# Minibinder variants against a Sphingobium phage gp6-like head-tail connector protein

The starting design is a helical, 64-residue minibinder that lays its first two helices across a mostly helical face of the target, a phage gp6-like head-tail connector protein from Sphingobium.

Target sequence: MAALVDLDEMKIQLRMLSGDFDAEINTWITTAHARIVRHIKATDEAIAEMSEIDRAALKVAEILAVKALFEGDKDAPMTGAVLTVLHDFRDPSMA

Starting design: SNLVIDLVNLVKRAKTEREVDEIADAMIELARIQFKDDPKLLKKIIEFMERETKRRKKEIRDNQ

Predicted starting complex, target first:
């Protein structure tokens, strides 16, 4: 499963300087990616075929979802901000 | 590429000031990574994003 944000990028987003939480952050990235692809009903293959702009938007959604998990937000990973970013994504199975 | 234009549209869709801040922060940090070798362009992108953030937050406040 190919998440759009990687560990190093996510650590920058979290202001995380140490490696102490690398395993947890990787788990959160995997969780966020799985929930997002489930929400938009996309496969990894469909995501790979999306435009650079669409993948960038999905990457923003992943970052926000991981931040929500990190902060313990009660709505994590699918917070209002995440859902706002995902608003325009189509279910690829409906083609 | 339409990256800057499409990222601004994410901010414009935010419904609360908190959503604006969360989306914009993620976008700015992505821009720092992607444009680390072009500080003049990076500065312009950040300034643009900060202006659009302020504008959207004002719109949200005015509609409350």
């Amino acid at each position: 499963m190919a998440a759009l944000v990687d560990l190093d990028e996510m650590k920058i987003q979290l202001r995380m300087l140490s490696g102490d939480f690398d395993a947890e952050i990787n788990t959160w990235i995997t969780t966020a990616h799985a929930r997002i692809v489930r929400h938009i009903k996309a496969t990894d293959e469909a995501i790979a075929e999306m435009s650079e702009i669409d993948r960038a938007a999905l990457k923003v959604a992943e970052i926000l979802a991981v931040k929500a998990l990190f902060e313990g937000d009660k709505d994590a990973p699918m917070t209002g901000a995440v859902l706002t970013v995902l608003h325009d994504f189509r279910d690829p199975s409906m083609a | 590429s339409n990256l800057v234009i499409d990222l601004v549209n994410l901010v414009k869709r935010a419904k609360t000031e908190r959503e604006v801040d969360e989306i914009a922060d993620a976008m700015i940090e992505l821009a720092r990574i992607q444009f680390k070798d072009d500080p003049k362009l990076l500065k312009k992108i950040i300034e643009f994003m900060e202006r659009e953030t302020k504008r959207r937050k004002k719109e949200i406040r005015d509609n409350q």

On binder helix 1, L3 and D6 lean against target I53, L10 meets a nonpolar patch, and R13 pairs with target D88. On helix 2, I23, L30 and I33 make packing contacts, while R18, E19, D25 and E29 supply salt bridges or hydrogen bonds.

All structures and outcomes here are computed, and none has been measured. Each variant is compared with the working design, the best so far, and every change is made to the binder.

## E22K and A26L

In helix 2, E22 grazes target L64 and A81, and A26 has a backbone hydrogen bond with target Q13. The variant is predicted to bind more weakly and has no reliable placement. Either the reversed charge or the bulk of leucine could be responsible.

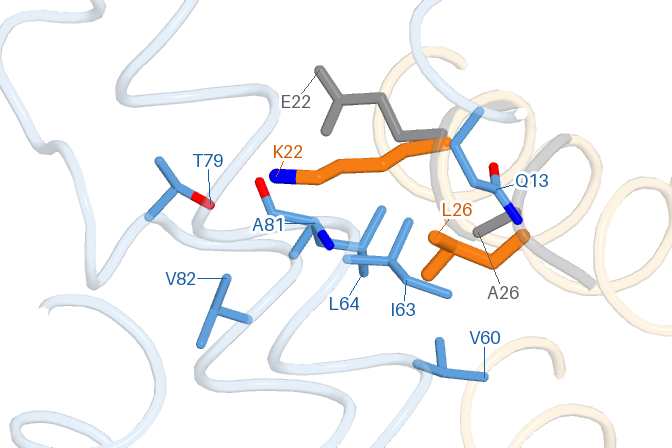
A26L and E22K laid onto the earlier pose near target Q13, V60, L64 and A81, with old side chains gray, new ones orange and target residues blue. Throughout, dashed lines are the polar contacts of just the one model drawn; the text follows the consensus of the predictions, so the two can differ.

## I23Y and A26Q

Both changes put larger, more polar groups on helix 2, where I23 rests on target V85 and A26 lies beside target Q13. This pair comes out far behind in the prediction. No dependable pose emerges, perhaps because the new side chains crowd a largely nonpolar surface.

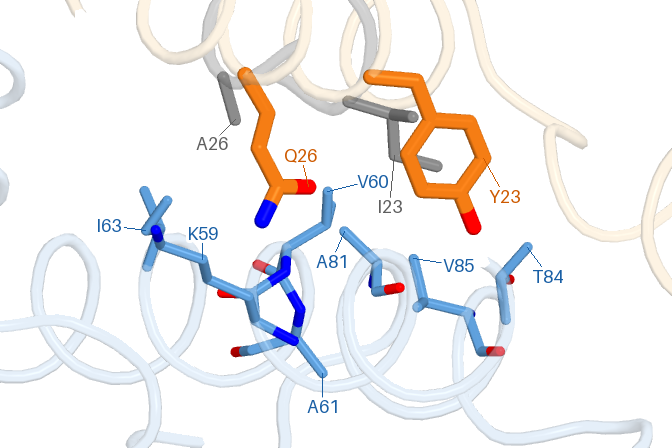
A26Q and I23Y overlaid on the earlier pose, with target V60, I63, A81 and V85.

## L10G

L10 reaches from helix 1 to target A57, V60 and V85. Glycine is predicted to impair binding severely, leaving the binder's position uncertain. It removes the hydrophobic side chain and probably loosens the helix as well.

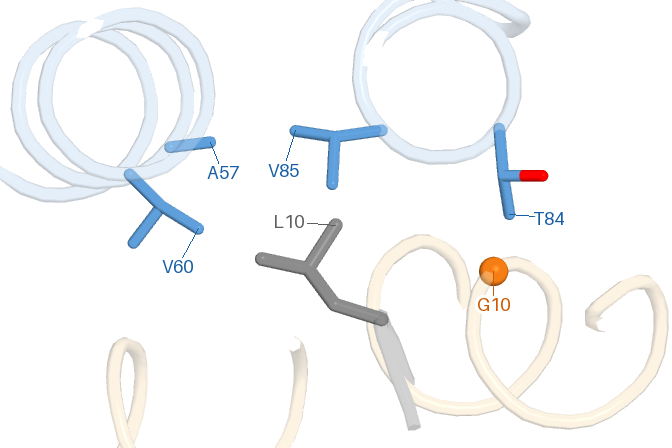
L10G beside target A57, V60, T84 and V85.

## I23R and L30F

Along helix 2, I23 touches target V85, and L30 lies against target K59 and I63. Much weaker binding is predicted, without a trustworthy pose. Arginine may place a charge against nonpolar surface, and the phenylalanine ring may fit poorly, but their effects cannot be separated.

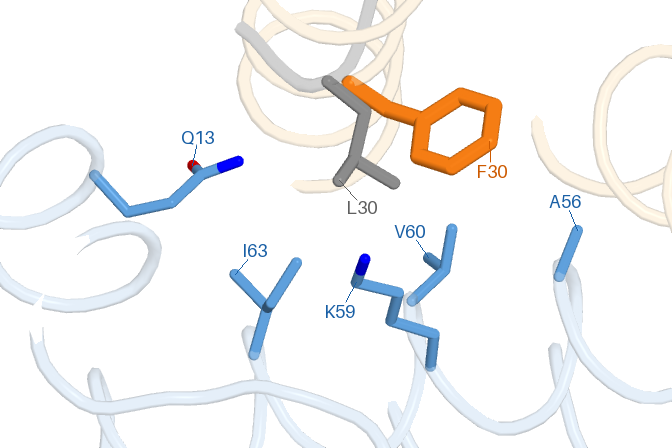
L30F laid onto the earlier pose among target A56, K59, V60 and I63.

## R13D and A14Y

R13 in helix 1 forms a salt bridge with target D88, and A14 in the following loop brushes target T84. The prediction puts this variant far behind, with its docking unresolved. Aspartate would plausibly repel D88, though the bulky tyrosine may also contribute.

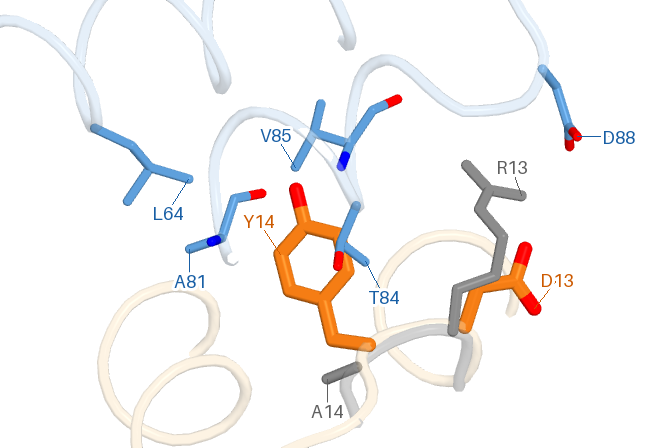
R13D and A14Y superimposed on the earlier pose near target T84, V85 and D88.

## I23V

This change trims one carbon from the helix 2 side chain that meets target V85. The variant is predicted to bind much more weakly. There is no reliable pose to explain so large an effect, but with the tyrosine and arginine variants also behind, the site may need something close to isoleucine's shape.

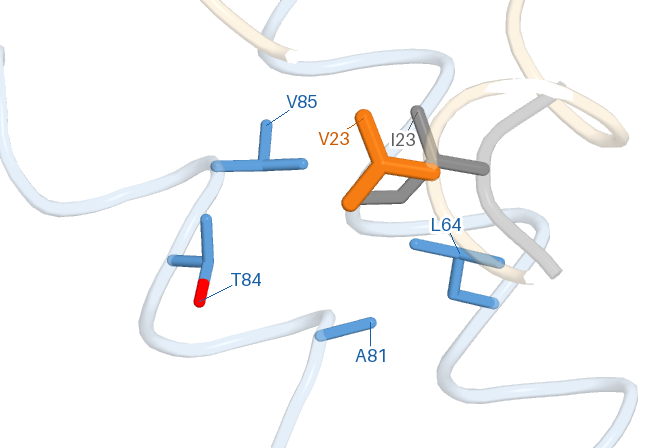
I23V with target L64, A81, T84 and V85.

## R13T and A26W

Threonine replaces the helix 1 arginine paired with target D88, and tryptophan replaces the helix 2 alanine beside target Q13. Together they are predicted to impair binding greatly, and no clear arrangement is found. Losing the salt bridge and crowding position 26 are both plausible causes.

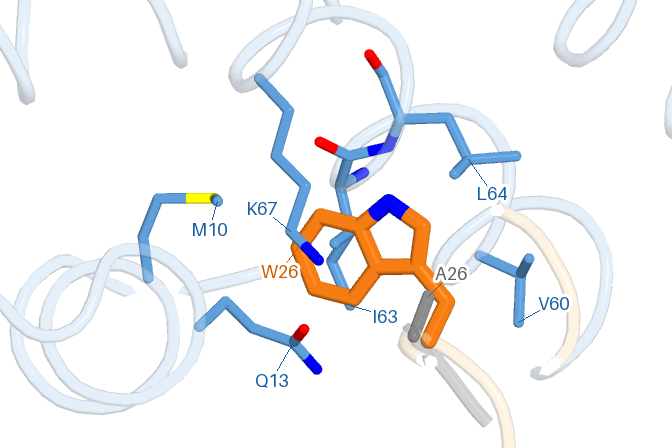
A26W laid onto the earlier pose beside target Q13, V60, I63 and L64.

## L10V and E22K

L10 in helix 1 sits on target A57, V60 and V85, while E22 in helix 2 only skims target L64 and A81. Predicted binding is about the same, so the starting design remains the working design.

The binder docks differently, however. V10 meets target I53, and K22 lies against target D54, D88 and F89, forming a salt bridge with D54. The tie therefore says little about whether valine suits the original site.

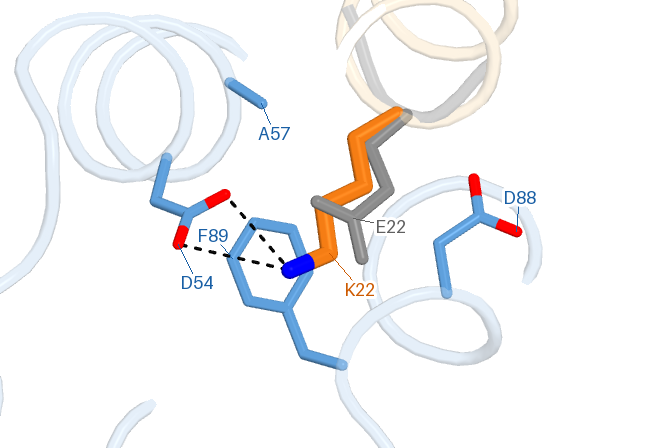
E22K with target D54, A57, D88 and F89, the old binder laid onto the new pose.

## D25N and E29Y

On helix 2, D25 pairs with target K67, and E29 pairs with target R15 while touching target Q13. Neutralizing both leaves the variant far behind in the prediction, with no settled pose. The likely cost is the loss of acidic partners for this basic patch, although tyrosine's size may matter too.

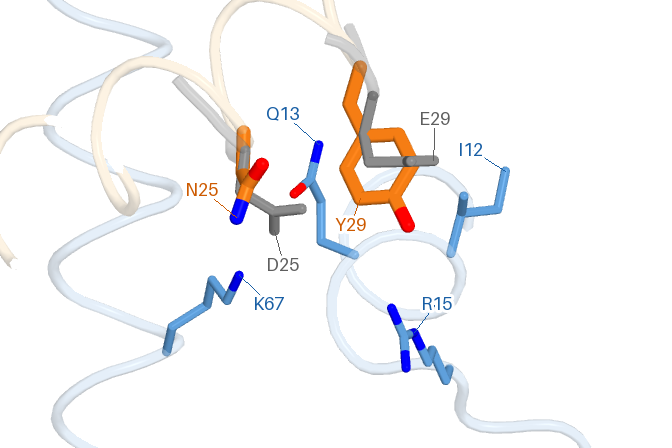
E29Y and D25N near target I12, Q13, R15 and K67.

## D6L

D6 in helix 1 holds a charged group against target I53. With leucine there, the binder is predicted to bind much more tightly, and this becomes the working design.

L6 covers target I53, A56 and A57. Nearby, binder I5 gains contact with I53 as L3 loses it, and binder L10 no longer reaches A57. Leucine probably helps by burying this nonpolar patch without the cost of stripping water from a carboxylate.

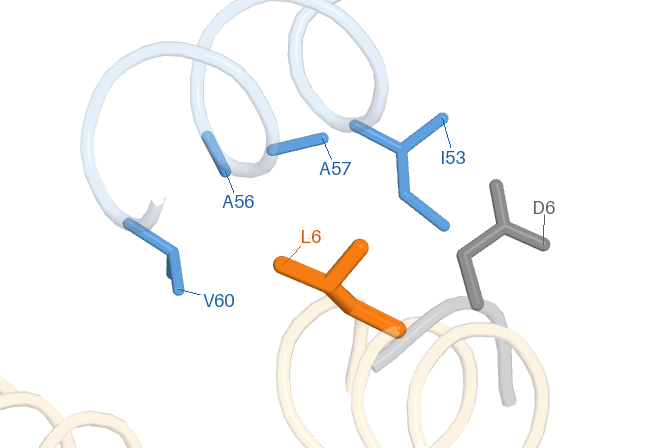
D6L with target I53, A56, A57 and V60.

## L6W and A26Q

L6 now spans target I53, A56 and A57, and A26 keeps its backbone bond with target Q13. Enlarging both is predicted to impair binding sharply. The pose is uncertain, and either side chain may be too large. Glutamine also appears in an earlier trailing variant, but again with a second change.

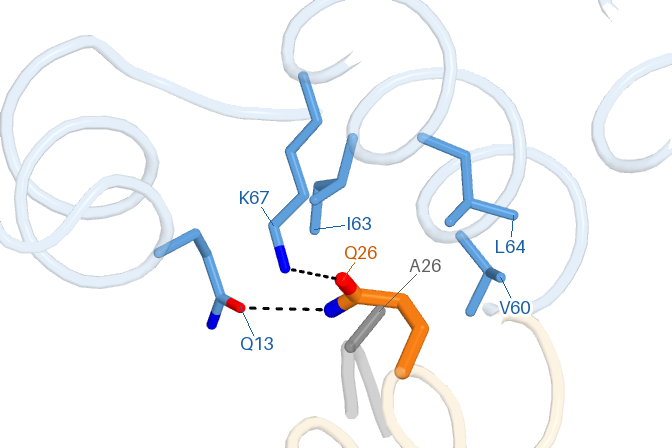
A26Q among target Q13, V60, I63, L64 and K67.

## A26L

Here the helix 2 alanine next to target Q13 changes alone. The variant comes out far behind in the prediction and cannot be placed reliably. This suggests that leucine does not fit the space between helix 2 and the target.

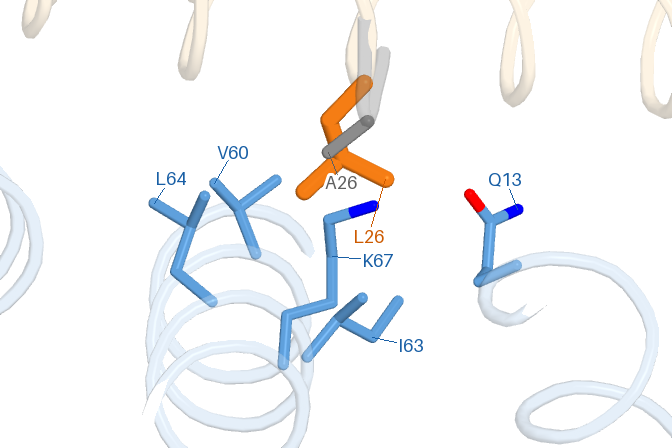
A26L beside target Q13, V60, I63, L64 and K67.

## N2L and N9K

In helix 1, N2 lightly touches target E52 and I53, and N9 has no consistent partner. The pair is predicted to improve binding, and both changes join the working design.

L2 now rests against target E52 and I53, while K9 forms a salt bridge with target D88. Broader nonpolar coverage, the added charge pairing or both could account for the gain.

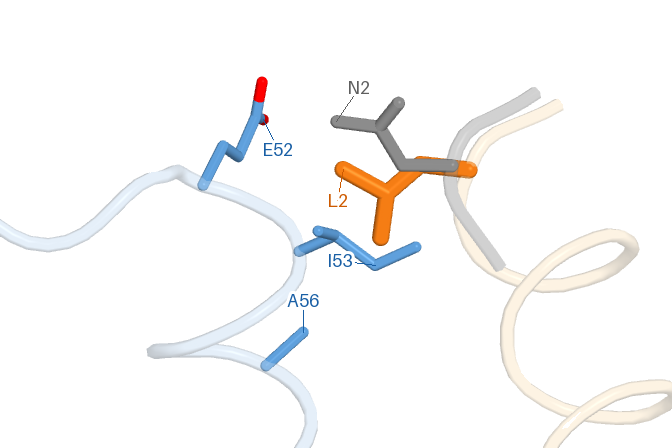
N2L near target E52, I53 and A56.

## E22L and E29R

On helix 2, E22 grazes target L64 and A81, while E29 contacts target Q13 and pairs with target R15. The prediction is essentially level, and neither change is kept.

L22 remains peripheral. R29 lies against target Q13 and R15, bringing its positive charge near those of R15 and K67, and binder E19 loses contact with target G80. These contacts do not explain why giving up a salt bridge costs so little.

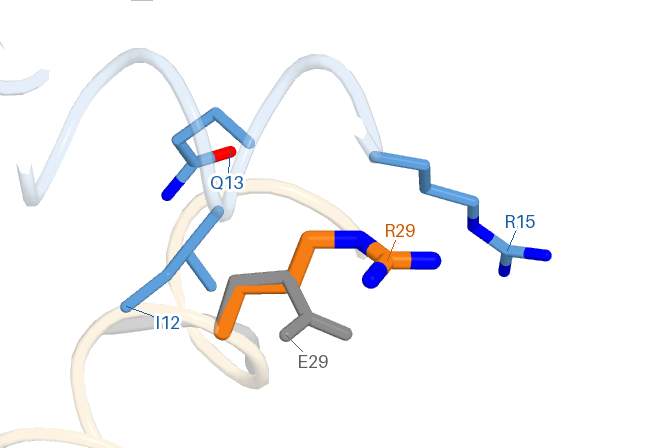
E29R with target I12, Q13 and R15.

## A26V and E29N

A26 has its backbone bond with target Q13, and E29, a turn along helix 2, touches Q13 and pairs with target R15. This variant comes out ahead in the prediction and becomes the working design.

V26 keeps the hydrogen bond and nestles against target V60, I63 and L64. N29 only brushes target I12, Q13 and R15, and binder L30 loses contact with target K59. Compact valine plausibly fills a hollow too shallow for leucine, glutamine or tryptophan, though neither change is tested alone.

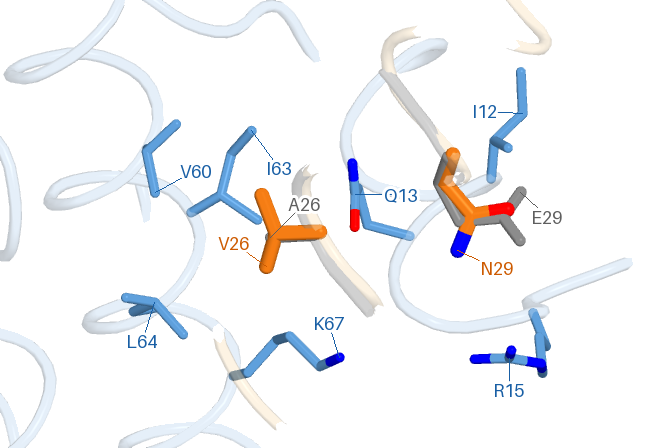
A26V and E29N with target Q13, R15, V60, I63 and L64.

## L2I and K43E

L2 in helix 1 contacts target E52 and I53, whereas K43 in helix 3 has no lasting contact with the target. Predicted binding hardly moves, so the working design stays as it is. I2 retains only the E52 contact and E43 finds no partner, suggesting some tolerance at both positions.

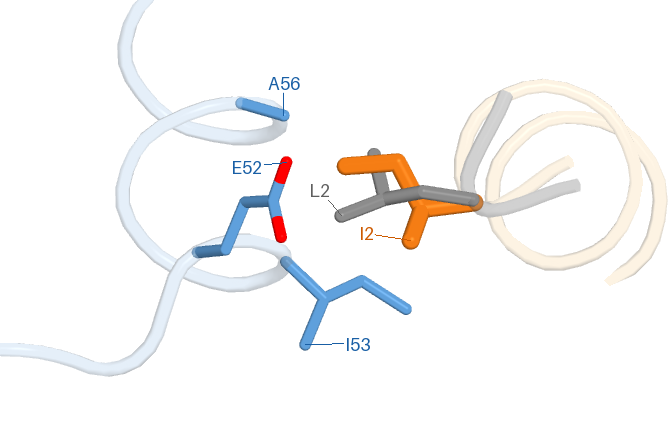
L2I beside target E52, I53 and A56.

## The final design: N2L, D6L, N9K, A26V and E29N

The best design overall carries these five changes. It is predicted to bind much more tightly than the start, and its interface is modelled with confidence.

Final sequence: SLLVILLVKLVKRAKTEREVDEIADVMINLARIQFKDDPKLLKKIIEFMERETKRRKKEIRDNQ

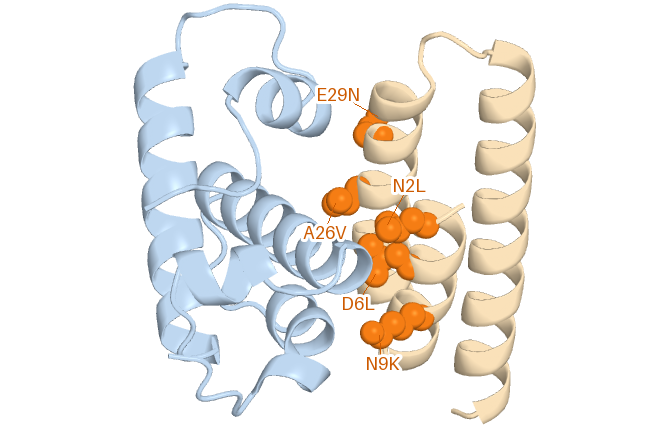
The whole final complex, with the target pale blue, the binder pale orange and side chains that differ from the start as orange spheres.

## What this target wants from a binder

The predictions favor closely fitted aliphatic side chains over target I53, A56, A57, V60, I63, L64 and V85. Single changes give the clearest support to leucine at binder positions 6 and 10 and isoleucine at 23. Position 26 appears to suit a compact residue, with valine favored alongside N29. Binder L2, I5, L30 and I33 extend the packing.

Around this core, the favored design pairs binder R13 with target D88, binder D25 with target R15 and K67, and binder E19 with target T84. Position 29 need not be acidic. The role of binder K9 is less certain, since its salt bridge is not among the final contacts.

The predictions argue against aspartate at binder position 6, glycine at 10, valine at 23 and leucine at 26. Paired changes also caution against tryptophan at 6, large polar residues at 23, other long side chains at 26, phenylalanine at 30, and removing the charges of R13 or D25.